Review of nanobody variants against holo-[acyl-carrier-protein] synthase

The target is bacterial holo-[acyl-carrier-protein] synthase: MTIFGTGIDLVEIKRFADVVDRFGERFLKRVFTESELAYCLSRPNFEMHLAARFAAKEAVSKALGTGWGSFSWRDIEVNNDPSGAPKVNLSGGAAKIFAESKGEGMLISISHTKDMAIAQAIIIKGKREEG

The starting nanobody, numbered sequentially along its chain like the target, is: QLQLVESGGGLVQPGGSLRLSCEASGFSVSRNNMSWYRQAPGKQRELVAFISSGGLTIYADSVKGRFTISRDNAKNTVYLQMNSLRPEDTAIYYCVTLYNEGPRDVKYWGKGTPVTVSS

Co-folded model of the target and the binder:
């Protein structure tokens, strides 16, 4: 297994919330999918959950190494599986860039305090050898 | 004790309008996030509209441009103005808040107000 790329991003939740307050629904729908909004808005601390996903999208973008020029924020979708673990689904331009890379898998991890959210993304190229 | 009481539902023809009201007691709508959900027969509940304590509004794609969520802080009431109604909007509509009671988040649901859109 080879690590092909990494990205990490730290987001101050209050500053993120201020951006949300200034730019509103238009910003949120540009950045987040309907699935992401439905999940986050069902939570009491919805700004924290959105900030965590924003950090994850930034971390994935950094791990891909191309910046935001070739894909939209919504191309990187963060959902929780039934256990609550975050998962990334790539689509559109982000999926194309990932397919053109040598990477074969994408792992994410997210953590937060009341004030900060952090996310890490790791692109791996795994060997699948069975004896 | 927290309560949410919806009113304003009814029977309306396609293209018509209704305004739903949700009167809250036991907490302030101005300091809490408020939502409208709906549930059609045989379907899961779905988020229709959301308003944050700060005034941010978010709508489901299916209702955007037709529905407007608002609140009147003096009356401690949240509204859902529904215009250009379609048969697929037929559902029981619920006013919802997610209220933090210390270590637990507790959802408070209204009783629901039925809306039927039919010719």

All structures and binding outcomes described here are computed predictions rather than measurements.

The first trial makes the replacement L56F in the binder's CDR2, where the leucine rests against target residues V20, G24, L28 and F46. There is reason to expect that L56F makes binding much weaker. The variant cannot be placed on the target with confidence. A rigid aromatic ring is probably too bulky for the space the leucine occupies.

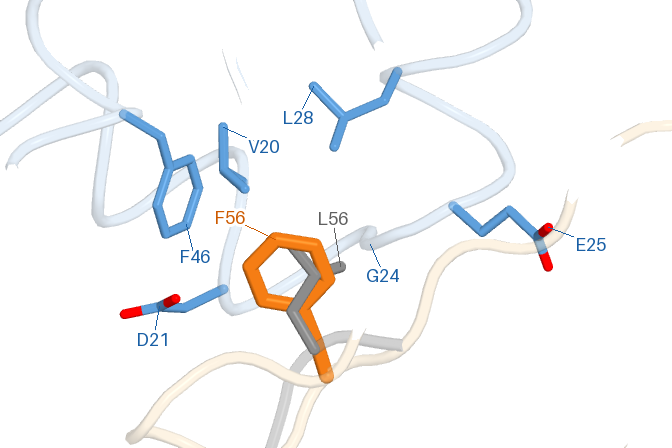
L56F near target V20, G24, L28 and F46, with the old side chain gray, the new one orange and target residues blue. Throughout, dashed lines are the polar contacts of just the one model drawn; the text follows the consensus of the predictions, so the two can differ.

The second trial is F50T + D105F. In the binder, F50 of CDR2 lies against target L41 and F46, and D105 of CDR3 against target P44. Under this variant, interaction with the target is predicted to be strongly disfavoured. No reliable complex emerges. Threonine would cover much less hydrophobic surface than F50 does, although either replacement could be responsible.

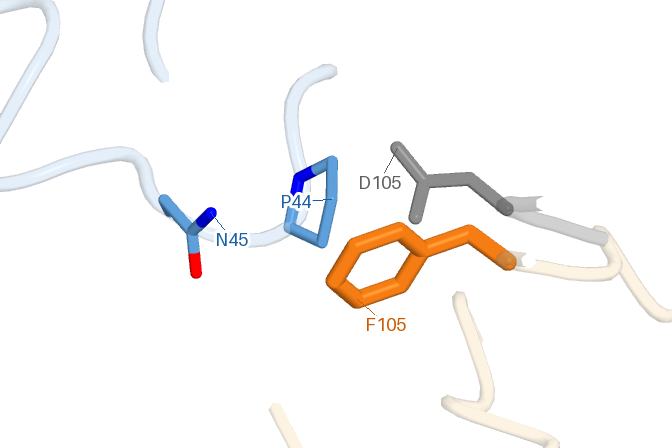
D105F beside target P44 and N45, with the variant laid onto the parent's pose.

The third trial, L56Y + D105I, changes the leucine that meets target V20, G24, L28 and F46, along with the aspartate beside target P44. The predicted strength of binding shrinks sharply, and the binder's position becomes uncertain. Another aromatic ring at 56 may crowd the site, but its effect cannot be separated from that of D105I.

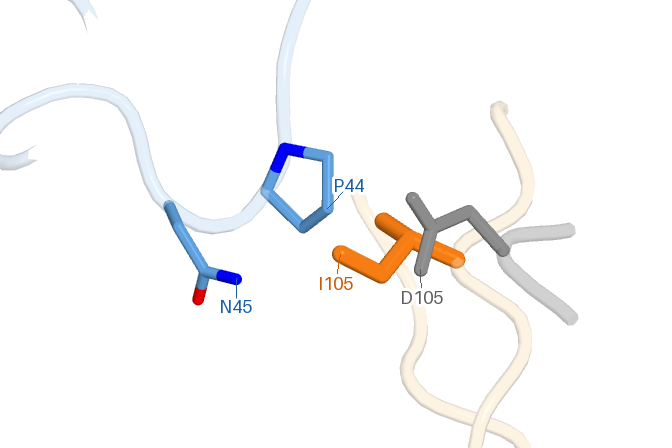
D105I beside target P44 and N45, with the variant superimposed on the parent's pose.

The fourth trial changes the aspartate next to target P44 on its own, as D105M. This greatly lowers the computed affinity and leaves no dependable pose. The position seems to prefer a charged or polar side chain to a hydrophobic one, which also fits the variants containing D105F and D105I.

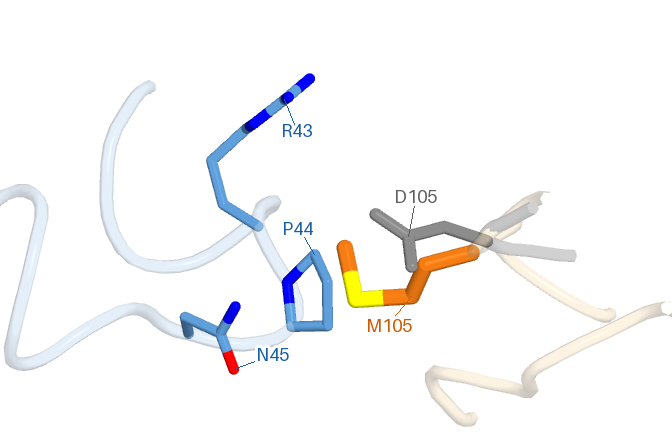
D105M near target R43, P44 and N45, with the variant laid onto the parent's pose.

The fifth trial is N33Y + I58V. The binder's N33, in CDR1, touches target F46, while its I58, in CDR2, sits against target E25, L28 and L41. This form is predicted to perform worse than the parent sequence, which is still the starting design. With no trustworthy pose to inspect, added bulk at 33 and reduced packing at 58 are both plausible causes.

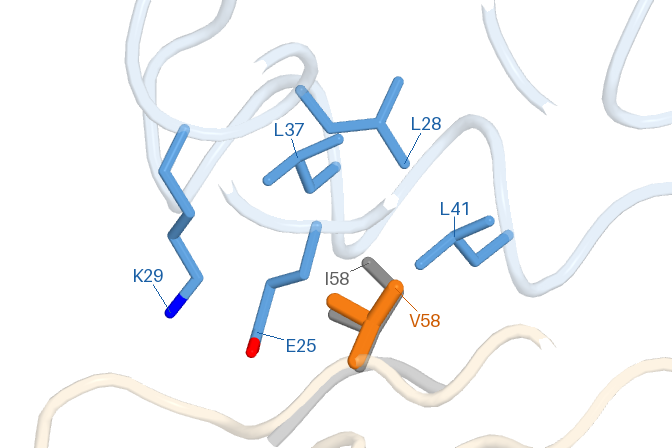
I58V among target E25, L28, K29, L37 and L41.

The sixth trial, G54K, replaces a CDR2 glycine that has no consistent contact with the target. There is reason to expect that it makes binding much stronger. The lysine forms a salt bridge with D21 on a target helix, and the gain probably comes from reaching a negative charge that glycine cannot engage. G54K joins the parent sequence.

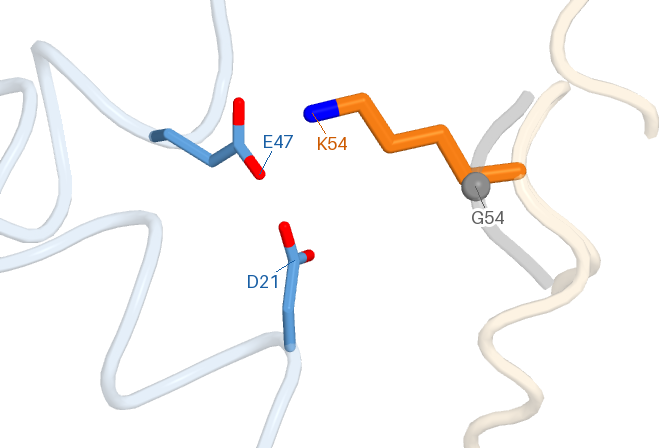
G54K with target D21 and E47.

The seventh trial is T57Y, at a CDR2 threonine that only grazes target E25. Under this variant, the modelled interaction is heavily disfavoured, and no convincing pose is found. So slight an original contact does not explain the loss, though the large ring might disturb the loop that positions binder L56 and I58.

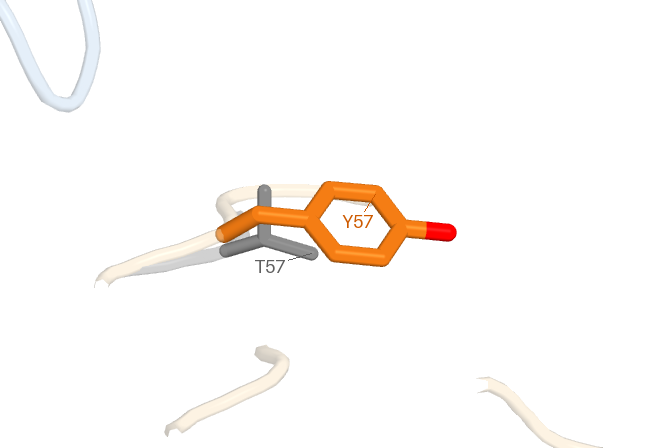
T57Y, with no target residue close enough to be drawn.

The eighth trial, I58S, replaces the isoleucine lying against target E25, L28 and L41. The predicted strength of binding shrinks. Serine keeps only the contact with E25, while binder L56 picks up one with target L28. A small polar side chain apparently cannot make up for the isoleucine's hydrophobic packing against the two leucines.

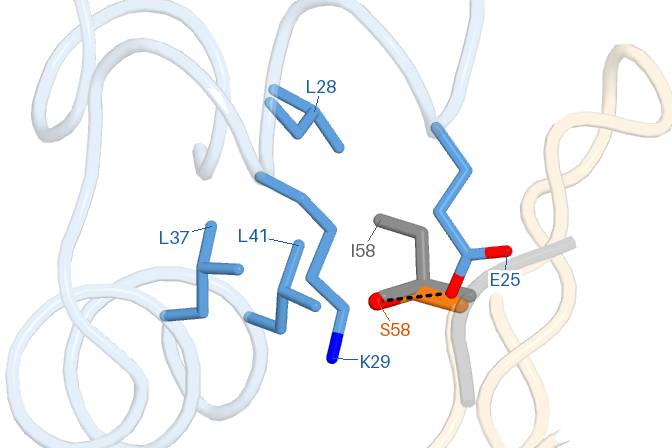
I58S among target E25, L28, K29, L37 and L41.

The ninth trial is S52D, at a CDR2 serine that sits against target F46. The replacement lowers predicted affinity steeply, leaving the binder without a well-defined placement. A likely reason is the cost of stripping water from a carboxylate pressed against an aromatic ring.

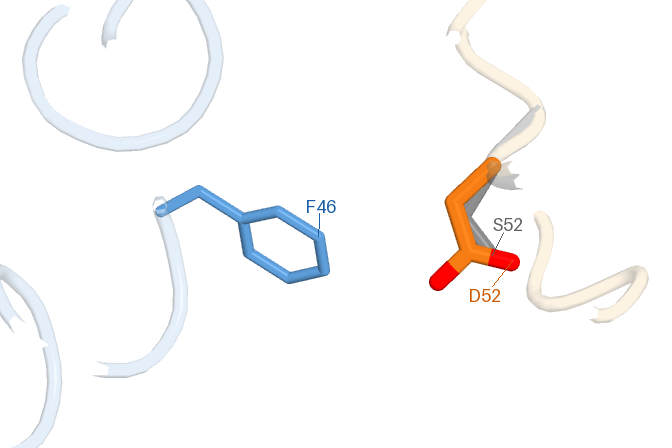
S52D beside target F46, with the variant overlaid on the parent's pose.

The tenth trial is I58R + L98W. The isoleucine contacts target E25, L28 and L41, and the leucine, in CDR3, contacts target R43 and P44. This form is expected to perform far worse than the parent sequence. No credible complex is obtained. A charge beside the target's leucines or a bulky indole against its loop could each account for the result.

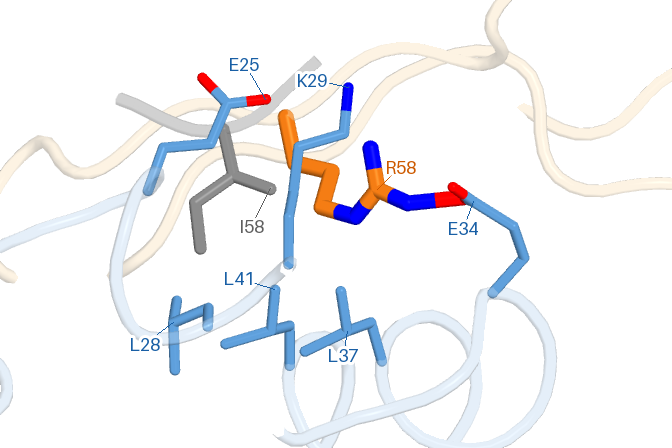
I58R with target E25, L28, K29, E34, L37 and L41.

The eleventh trial is N33M, at an asparagine that in the current parent sequence only brushes target F46. There is reason to expect that N33M makes binding weaker. Methionine does settle against F46, so the contacts alone do not explain the decline. The site may favour a polar group over additional hydrophobic surface.

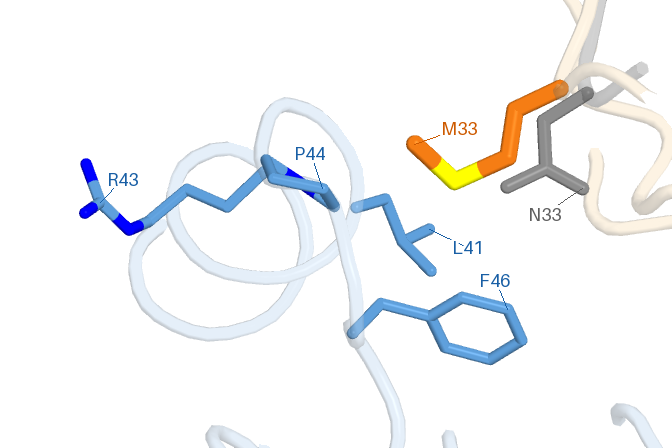
N33M near target L41, R43, P44 and F46.

The twelfth trial is K54R + L98V. The lysine pairs with target D21, and the leucine leans on target R43 and P44. Under this variant, interaction with the target is predicted to be favoured. R54 forms salt bridges with both D21 and E47 of the target, while V98 retains the P44 contact. The broad guanidinium group spanning two acids may supply the gain, but neither replacement is tested alone. Both enter the parent sequence.

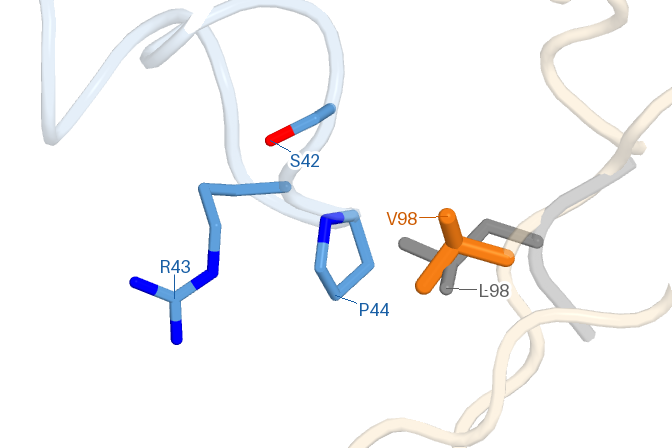
L98V beside target S42, R43 and P44.

The thirteenth trial, T57L, returns to the threonine in marginal contact with target E25. The computed strength of binding shrinks. Leucine hardly reaches E25 either, and binder L56 gains a contact with target V20, so the contacts offer no clear cause. Taken with T57Y, this suggests that threonine helps maintain the shape of CDR2.

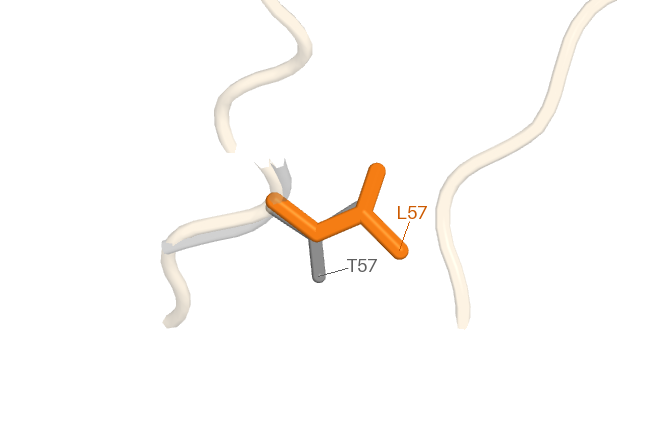
T57L, with no target residue near enough to appear.

The fourteenth trial is N33Q. In the current parent sequence, the asparagine touches target F46 and hydrogen bonds to the backbone of target P44. The replacement raises predicted affinity. Glutamine bonds instead to the backbone of target L41 and R43, while binder V98 gains contact with R43 and binder N100 forms a hydrogen bond to target N45. The longer amide seems to seat the binder better along this loop, using bonds that methionine cannot offer. N33Q is carried forward.

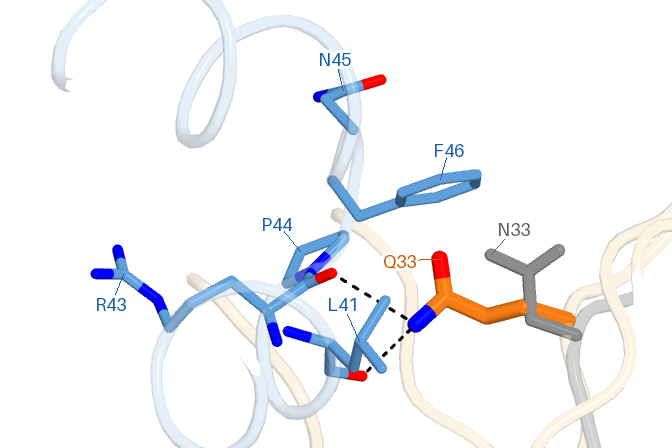
N33Q with target L41, R43, P44, N45 and F46.

The fifteenth trial, V98M, changes a valine now nestled against target S42, R43 and P44. This form is predicted to perform far worse than the parent sequence. Methionine keeps R43 and P44 but loses S42. Binder N100 also loses its contacts with target P44 and N45, and binder D105 loses a salt bridge it has in the parent with target R43. The longer side chain probably displaces the neighbouring stretch of CDR3.

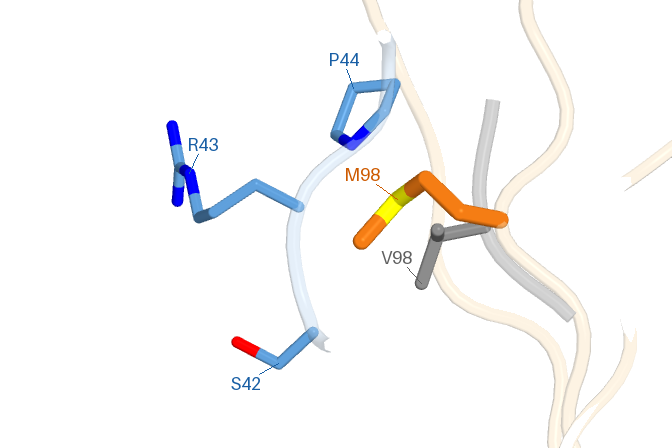
V98M beside target S42, R43 and P44.

The sixteenth trial is S52D + I58M, altering the serine on target F46 and the isoleucine on target E25, L28 and L41. There is reason to expect much weaker binding. The binder adopts a different pose, in which D52 touches target S91 and hydrogen bonds to the backbone of G92, and M58 meets target G92 and K96. This probably reflects loss of the original fit, consistent with S52D alone, while the part played by I58M is unresolved.

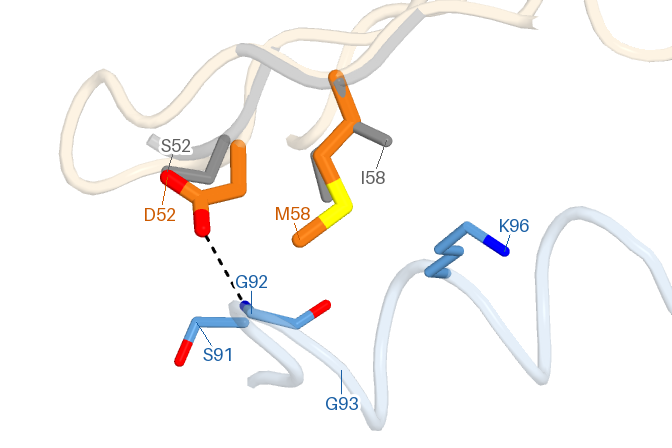
S52D + I58M near target S91, G92, G93 and K96, with the parent binder laid onto the new pose.

The seventeenth trial is N100R, at the CDR3 asparagine that touches target P44 and hydrogen bonds to target N45. Under this variant, the predicted interaction is essentially unaffected. Arginine keeps the P44 contact without the hydrogen bond, which suggests that this bond is dispensable. The parent sequence retains N100.

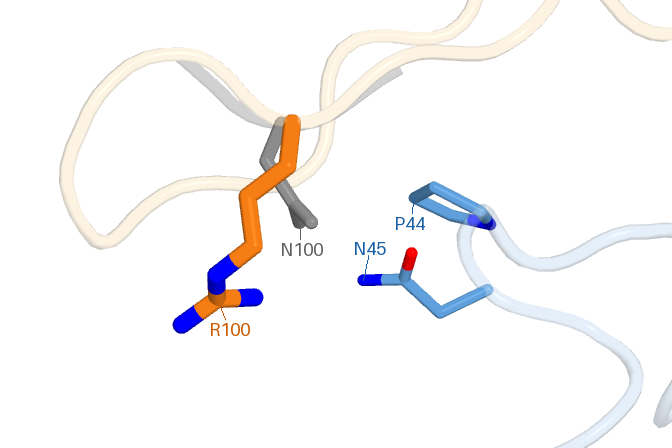
N100R beside target P44 and N45.

The best design overall carries N33Q + G54R + L98V relative to the start, and is predicted to bind far better, with a confidently modelled interface. Its sequence is: QLQLVESGGGLVQPGGSLRLSCEASGFSVSRNQMSWYRQAPGKQRELVAFISSRGLTIYADSVKGRFTISRDNAKNTVYLQMNSLRPEDTAIYYCVTVYNEGPRDVKYWGKGTPVTVSS

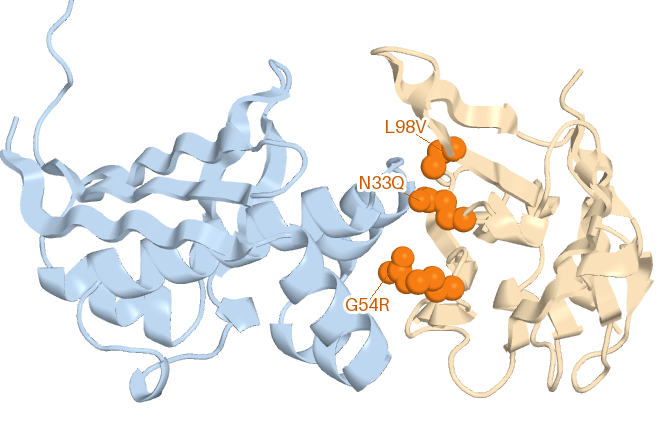
The whole final complex, with the target pale blue, the binder pale orange and the side chains that differ from the start as orange spheres.

The predictions favour a binder that covers the target's hydrophobic L28, L41 and F46 with closely fitting side chains, here L47, F50, L56 and I58, together with a small neutral serine at 52. Around this patch they favour complementary charges. A long basic residue at binder position 54 reaches target D21, and arginine also reaches E47. Binder D61 and K64 pair with target K29 and E25 respectively, and the backbone of binder Y59 bonds to the same two residues, though these three positions are untested.

Along target residues 41 to 45, the predictions favour glutamine at binder position 33 for backbone hydrogen bonds, a compact residue such as valine at 98, and aspartate at 105 opposite target R43. Binder position 100 accepts asparagine or arginine. The replacements to avoid on single-change evidence are phenylalanine at 56, aspartate at 52, serine at 58, tyrosine or leucine in place of T57, and methionine at 33, 98 or 105. The other unfavourable replacements occur only in pairs, so their individual costs remain uncertain.